# Replacements in an antibody Fv against a Clan AA aspartic protease

The target is the Clan AA aspartic protease from Poribacteria bacterium.

Target sequence: MWNTIMITGKIRDERVAIIEIEVLGLNQRAKIEATVDTGFTGYLTLPEFLIDYLSLPQIGTRHTIIAHGSAVLLELYLAKVIWHGKERDIEILQTDKQPLIGMSLLRGSRLKDPELLEIGLCQD

Starting Fv, numbered sequentially along each chain: VH: QVQLQETGGGLVQPGASMKLSCKASGFTITDYNIYWVRQRPGQGLEWVAWIRRTTGSTDYNDKVKGRATITRDTSSNTAYLQMSSLTSEDTAVYYCARLRGHDEYWGQGTTVTVSS VL: DIVLTQTPLTLPVSPGQRATISCRASQSLARYEPPSFQWYQQKPGQPPKLLVYWVSKLASGVPARFSGSGSGTDFTLTIHPVEPEDFATYFCQQRYLSTLTFGGGTKLEIK

Predicted starting complex, target first:
């Protein structure tokens, strides 16, 4: 059955799923809007100003698939997010586009109510 | 001890090109994002371009996209702004800056005047 | 692009009084909390000097008489009390994704 701690969002312009997500850095946290993108294989992308605000540590670079199946080399950072009410360690890819939530973060979740954009944790 | 110094300004004819330099001292230029910001006479500030520290990826203000190029040279610890097809709207003081949270450093600026 | 509109363009005040400078963004900055929103001071012949970053945080060495506030589309810089060295031009600035934009400036003048 569904986890009682639900992630909720909204559908913008009838086609874009937007979720508010809280990202935790070293001493700061930020709440951001991110677009769900099933074509993005990573966890979350963030723009430079949030990486700077959160003081996220860089751990290298990674080839990643973002658009049209093309692989690009992006800078890689570490962060925590609040996901289904719990802190989860994730990798952040830096882009200066709209933040994206990818399949690596969505794994273990399923859409509970497509009209309300509610995402529940799949129980073991 | 961190210092940025712009050079390369001067009088330029319309339609010509320019190349501005930003010499960094007290830090390695590839450790920080470098920005170009300009200020037209009697007006406010306008971001022109920036170059990202690690990957060297760049972005530009739409007003200069297609005719501006920001680059850097690690051996000389210098960033550059090249612009072509200059018009009177490009007349400004050009600053380079290292902008990171509350830790900001700006050069003194170099003046570019585009006149016929 | 997000346009920042500052009011007033010129603000005459006397030393010791309160100055309030407003900056309005053409789109809400609330997609991020906090938004990247700064205030700069500029005196003639000098580069800009950062006063306030991330809406309300004072830059190092900036006196407590400066304060920033705001959310969404509306942001404010307050100077109280105004001192003689505060007569200068003030700019708001925001960063949204890769784009930086500045307000047109507010000139604080002695009354």
């Amino acid at each position: 059955m569904w986890n009682t701690i639900m992630i909720t969002g909204k559908i913008r312009d009838e086609r874009v799923a937007i979720i508010e997500i809280e990202v935790l850095g070293l001493n700061q946290r930020a709440k951001i809007e991110a677009t769900v993108d099933t074509g993005f294989t990573g966890y979350l992308t963030l723009p430079e100003f949030l990486i700077d605000y959160l003081s996220l540590p860089q751990i290298g670079t990674r080839h990643t698939i973002i658009a049209h199946g093309s692989a690009v080399l992006l800078e890689l950072y570490l962060a925590k997010v609040i996901w289904h009410g719990k802190e989860r360690d994730i990798e952040i890819l830096q882009t200066d586009k709209q933040p994206l939530i990818g399949m690596s973060l969505l794994r273990g979740s399923r859409l509970k109510d497509p009209e309300l954009l509610e995402i529940g944790l799949c129980q073991d | 001890q961190v210092q940025l110094q712009e050079t390369g300004g001067g009088l330029v004819q319309p339609g010509a090109s320019m190349k501005l330099s930003c010499k960094a001292s007290g830090f390695t230029i590839t450790d920080y994002n470098i920005y170009w910001v300009r200020q037209r006479p009697g007006q406010g500030l306008e971001w022109v371009a920036w170059i990202r520290r690690t990957t060297g990826s760049t972005d530009y203000n739409d007003k200069v996209k297609g005719r501006a190029t920001i680059t850097r040279d690690t051996s000389s610890n210098t960033a550059y702004l090249q612009m072509s097809s200059l018009t009177s709207e490009d007349t400004a003081v050009y600053y380079c800056a290292r902008l990171r949270g509350h830790d900001e450093y700006w050069g003194q600026g170099t003046t570019v005047t585009v006149s016929s | 692009d997000i346009v920042l509109t500052q009011t007033p363009l010129t603000l005459p005040v006397s030393p010791g009084q309160r100055a309030t400078i407003s900056c309005r963004a053409s789109q809400s900055l609330a997609r991020y909390e906090p938004p990247s929103f700064q205030w700069y001071q500029q005196k003639p012949g000098q580069p800009p000097k950062l006063l306030v970053y991330w809406v309300s945080k004072l830059a190092s060495g900036v006196p407590a008489r400066f304060s920033g506030s705001g959310s969404g589309t509306d942001f404010t810089l307050t100077i109280h009390p105004v001192e003689p060295e505060d007569f200068a031009t003030y700019f708001c600035q925001q960063r949204y994704l890769s784009t930086l934009t500045f307000g047109g400036g507010t000139k604080l003048e002695i009354k």

All structures and binding changes described here are computed predictions, not experimental observations.

## VL L97F

What happens when VL L97, in CDR-L3 of the starting design, becomes phenylalanine?

Result: The replacement is predicted to be deleterious. Leucine rests against target P47, K97 and Q98, whereas phenylalanine keeps K97 and Q98 but trades P47 for D96. Exchanging a nonpolar proline neighbor for a charged aspartate may suit a hydrophobic side chain poorly. The starting design stays.

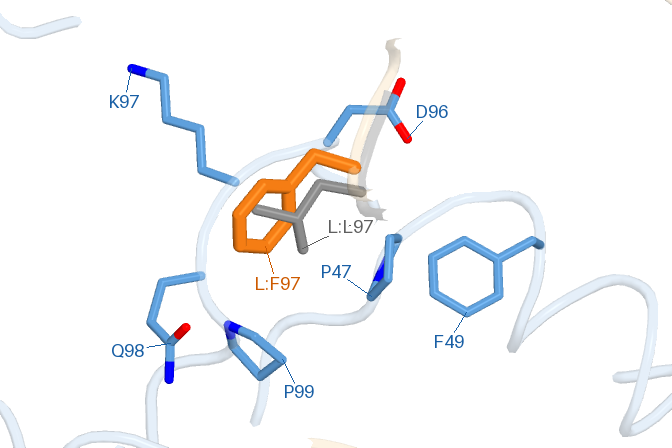
VL L97F near target P47, D96, K97 and Q98, with the old side chain gray, the new one orange and target residues blue. Each close-up shows one of several predicted models, with close polar atoms joined by dashes; the text goes by what most predictions agree on, which may be fewer bonds.

## VL E33D

Does it matter if VL E33, in CDR-L1, is shortened to aspartate?

Result: The change is predicted to be neutral. Both residues form a backbone-to-backbone hydrogen bond with target K31, which probably explains why the shorter side chain makes little difference. Glutamate is retained.

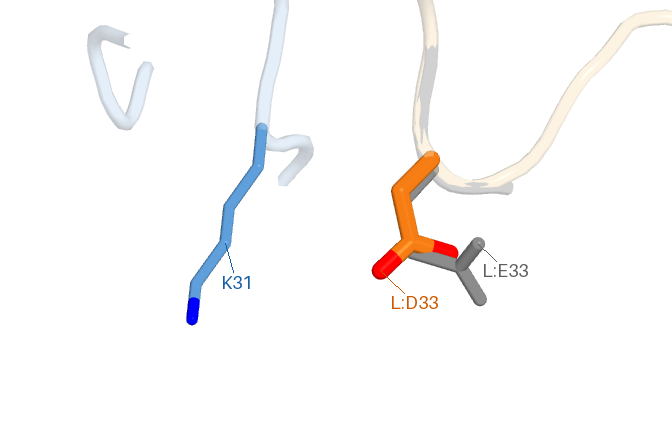
VL E33D beside target K31.

## VH T54V, VL R95K and VL S98A

How does a variant fare that combines VH T54V in CDR-H2 with VL R95K and S98A in CDR-L3?

Result: The predicted effect is positive, and this becomes the best design so far, with all three replacements carried forward. VH T54 hydrogen bonds to target Q58 and E75; valine, similar in shape but lacking the hydroxyl, instead lies against L73 and E75. VL R95 leans on target E48 and F49, while lysine finds no lasting partner. VL S98 contacts target D96, which alanine only grazes.

Elsewhere, VH R53 gains a salt bridge to target E75, VH R100 settles against E48, and VH D59 comes near the like-charged D96. VH R52 loses its salt bridge to target E48, its packing against E75 and its hydrogen bond to Q94. With so much changing together, no single replacement can take the credit.

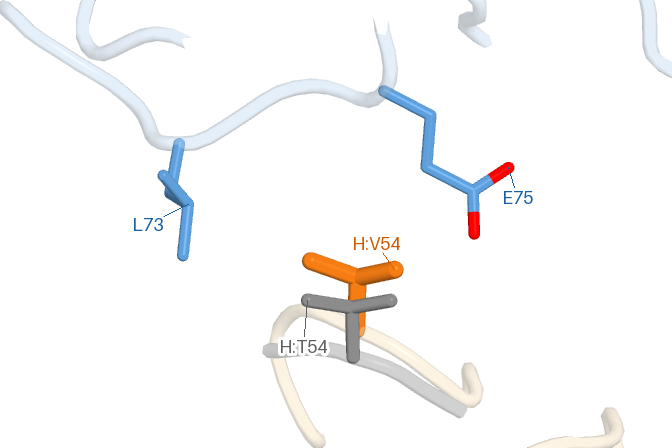
VH T54V near target L73 and E75, with the previous binder superimposed on the new pose.

## VH L99Y

What is the effect of tyrosine in place of VH L99, in CDR-H3?

Result: It is predicted to be strongly deleterious. Leucine has no persistent contact with the target, yet with tyrosine the Fv can no longer be placed reliably. The larger ring may disturb the shape of CDR-H3, though the contacts cannot establish this. Leucine stays.

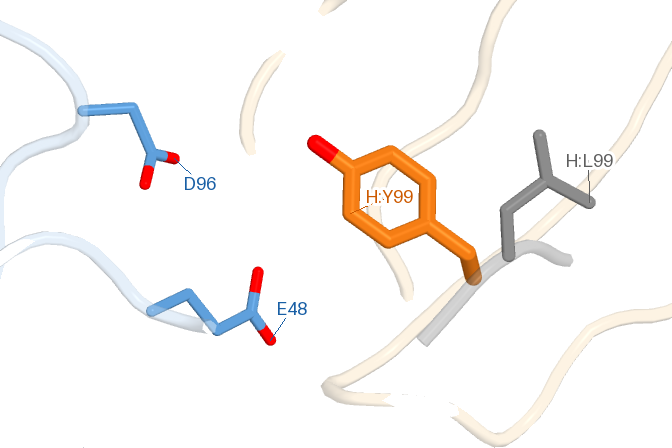
VH L99Y with target E48 and D96.

## VH D59L

Suppose VH D59, in CDR-H2, becomes leucine. How does the prediction move?

Result: The predicted effect is negative, so aspartate is kept. VH D59 sits near target D96, and removing a like charge might be expected to help. However, leucine makes no stable target contact, and VH V54 loses its contact with target E75. That loss may outweigh any relief from repulsion.

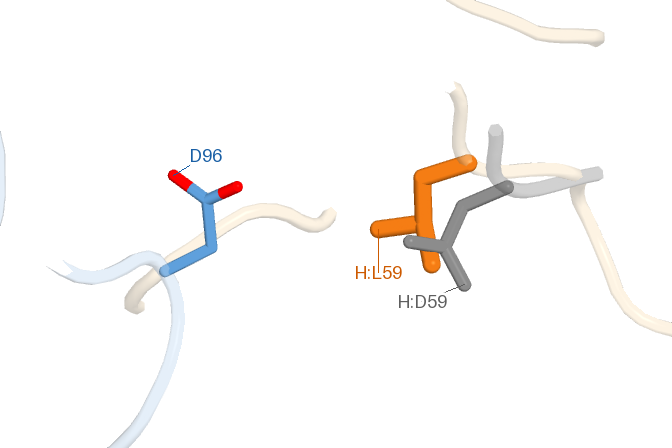
VH D59L near target D96.

## VH L99Y, VL E33I and VL P34L

What if VH L99Y in CDR-H3 is combined with VL E33I and P34L in CDR-L1?

Result: This variant is predicted to be strongly deleterious and is set aside. In the best design so far, VL E33 bonds to the backbone of target K31 and VL P34 rests on target Y53. The variant has no trustworthy bound structure to compare. Since VH L99Y alone gives a similarly large predicted loss, the VL replacements cannot be judged here.

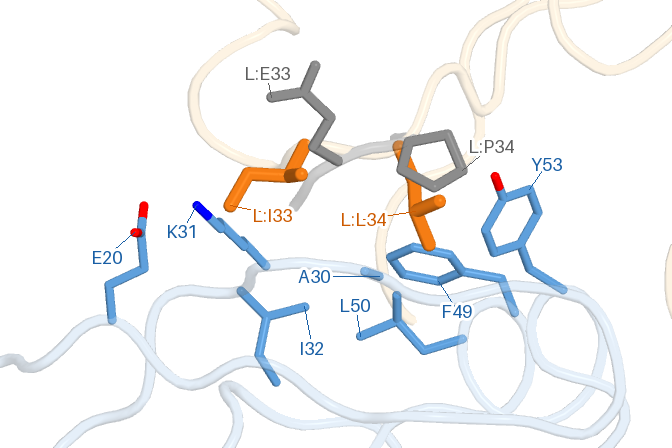
VL P34L and E33I near target K31, I32, F49, L50 and Y53.

## VL A98S

What follows from returning VL A98, in CDR-L3, to its original serine?

Result: The reversal is predicted to be beneficial. Alanine and serine both only brush target D96, so the contacts do not explain the gain, although a hydroxyl may suit this polar loop better than a methyl group. The outcome suggests that S98A was not what helped the earlier combination. The best design so far now carries just VH T54V and VL R95K.

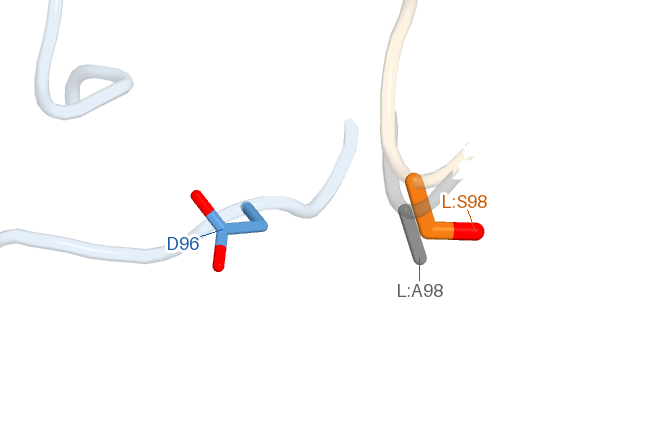
VL A98S beside target D96.

## VH R100A

How does the design respond when VH R100, in CDR-H3, becomes alanine?

Result: The predicted effect is strongly negative. Arginine lies along target E48 and D52, about one helical turn apart, and forms salt bridges with them. Alanine has neither the reach nor the charge to do this, which probably explains why the modelled complex becomes uncertain. Arginine is retained.

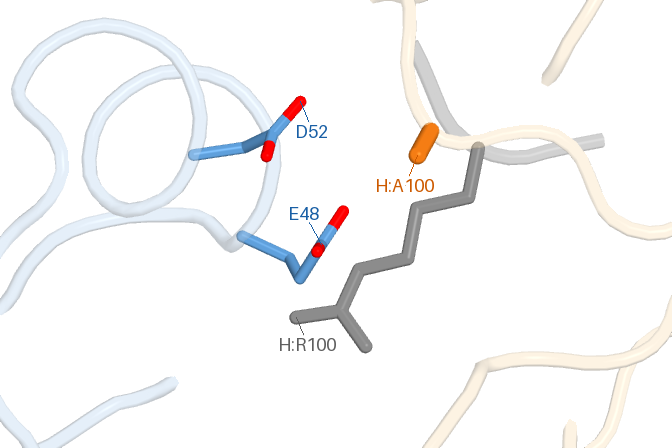
VH R100A with target E48 and D52.

## VL R31K

What does exchanging VL R31, in CDR-L1, for lysine do?

Result: The exchange is predicted to be strongly deleterious and is not kept. Arginine lies against target E33 and pairs with it backbone to backbone, despite the nearby positive charge of target R12. With lysine, no dependable binding arrangement emerges. Positive charge alone seems insufficient, so arginine's length or flat guanidinium group may matter.

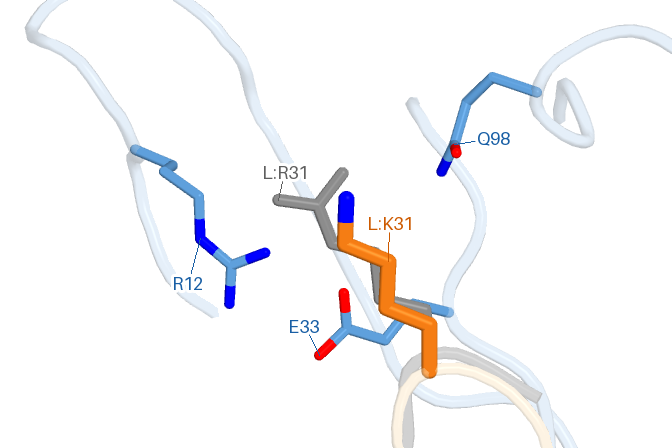
VL R31K near target R12, E33 and Q98.

## VH N33H, VH R53H and VH R100H

What happens with histidine at VH N33 in CDR-H1, VH R53 in CDR-H2 and VH R100 in CDR-H3?

Result: Together they have a strongly negative predicted effect, and none is carried forward. The original residues converge on an acidic patch: VH N33 hydrogen bonds to target E48, VH R53 forms salt bridges with E48 and E75, and VH R100 does so with E48 and D52. The variant cannot be positioned with confidence. Histidine is shorter than arginine and mostly uncharged at neutral pH, so lost charge pairing is a likely cause, though each replacement's share is unknown.

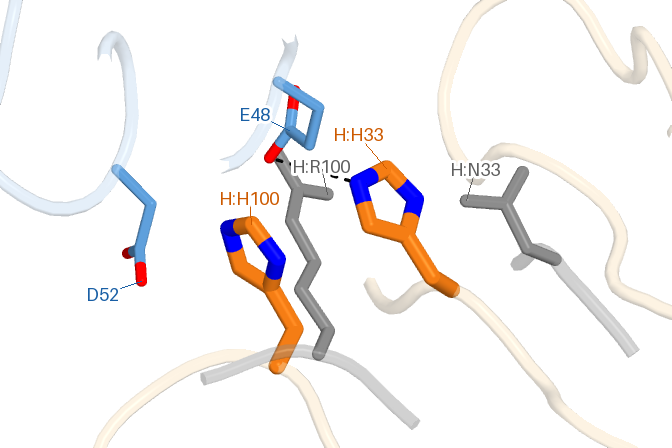
VH R100H and N33H with target E48 and D52.

## VL R31Y

How does tyrosine compare with arginine at VL position 31, in CDR-L1?

Result: Tyrosine is predicted to be strongly deleterious. It only skims target I32 and E33, giving up arginine's backbone hydrogen bond and close fit with E33. Across the interface, VH R100 also loses its packing and salt bridge with target E48. Taken with the lysine variant, this suggests that arginine in particular helps seat the Fv, and it stays.

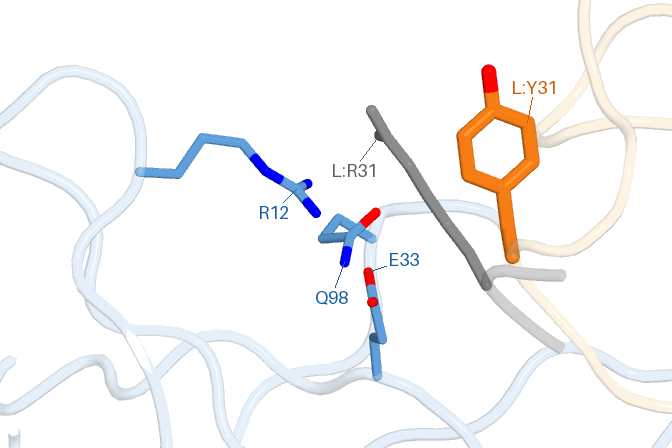
VL R31Y near target R12, E33 and Q98.

## VL Y32W

What comes of replacing VL Y32, in CDR-L1, with tryptophan?

Result: The predicted effect is large and negative. Both rings nestle among target I32, P47, F49, L50 and P99, and VL L97 even gains a contact with target D96, so the contacts do not account for the loss. The bulkier ring may fit this hydrophobic patch less comfortably. Tyrosine is kept.

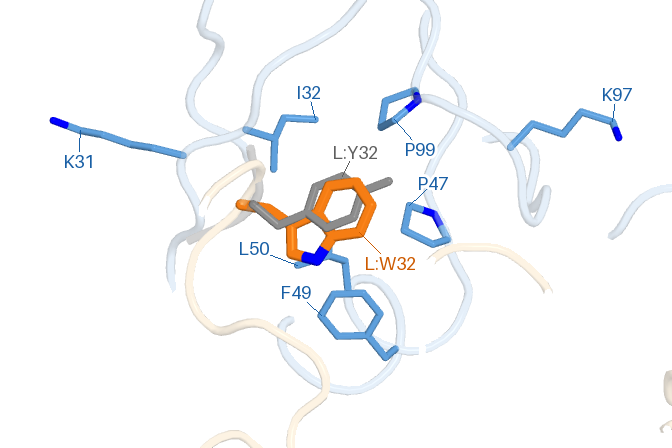
VL Y32W among target I32, P47, F49, L50 and P99.

## VL K95E

What if the charge of VL K95, in CDR-L3, is reversed with glutamate?

Result: This replacement is predicted to be beneficial and joins VH T54V in the best design so far. Lysine has no lasting target contact, and glutamate merely comes near target D96, a like charge that would ordinarily be unfavorable. The contacts therefore leave the gain unexplained; an effect on loop shape or charge balance within the Fv is possible.

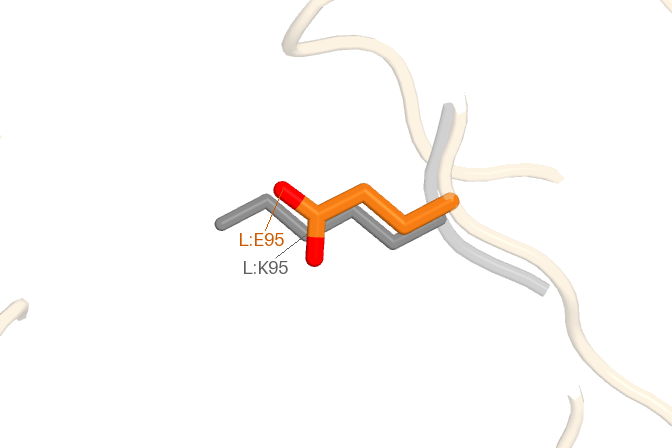
VL K95E, with no target residue near enough to be drawn.

## VL E33P

How does the design fare with proline in place of VL E33, in CDR-L1?

Result: Proline has a strongly negative predicted effect, so glutamate stays. The backbone hydrogen bond to target K31 disappears, leaving only glancing contact with A30, K31 and L50. Neighboring VL Y32 also loses its hold on target I32 and L50. Proline lacks an amide hydrogen and restricts the backbone, whereas aspartate keeps the bond with little predicted change, so the main chain appears to be what matters here.

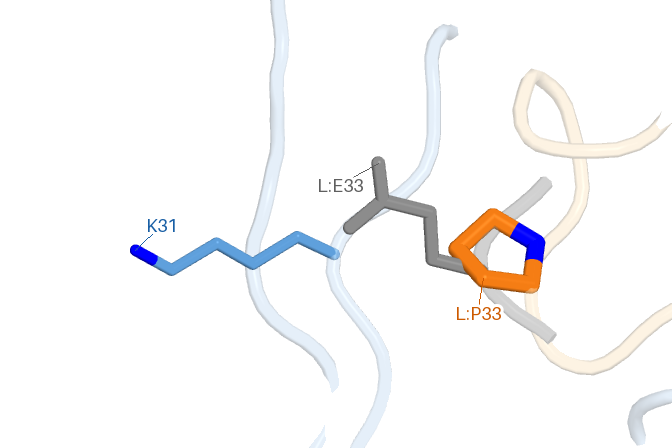
VL E33P beside target K31.

## What the predictions favor against this target

The best design overall differs from the start by VH T54V and VL R95E. Their combined predicted effect is strongly positive, and the interface is modelled with confidence.

Final Fv: VH: QVQLQETGGGLVQPGASMKLSCKASGFTITDYNIYWVRQRPGQGLEWVAWIRRVTGSTDYNDKVKGRATITRDTSSNTAYLQMSSLTSEDTAVYYCARLRGHDEYWGQGTTVTVSS VL: DIVLTQTPLTLPVSPGQRATISCRASQSLARYEPPSFQWYQQKPGQPPKLLVYWVSKLASGVPARFSGSGSGTDFTLTIHPVEPEDFATYFCQQEYLSTLTFGGGTKLEIK

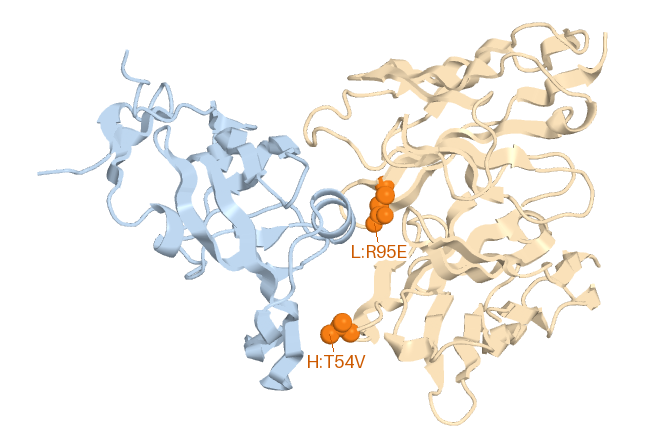
The final complex, with the target pale blue, the binder pale orange and side chains that differ from the start as orange spheres.

On VH, the predictions favor long, positive side chains facing the target's acidic patch. VH R53 and R100 form salt bridges across target E48, D52 and E75, supported by a hydrogen bond from VH N33 to E48. At target D96, VH W50 supplies packing, VH R52 a salt bridge, and VL S98 a hydrogen bond to the backbone.

On VL, they favor arginine at position 31 and a residue capable of backbone hydrogen bonding at 33, pairing with the target strand at E33 and K31. Between them, VL Y32 covers the hydrophobic patch around target F49 and L50, while VL P34 and W54 meet target Y53. Glutamate is preferred to lysine at VL 95 and serine to alanine at VL 98, for uncertain reasons. Valine at VH 54 is supported only as part of a combination.

The predictions argue against removing the arginines at the acidic patch, placing proline at VL 33, or putting leucine at VH 59. They also disfavor the larger aromatic residues tried at VH 99, VL 32 and VL 97, and either lysine or tyrosine at VL 31.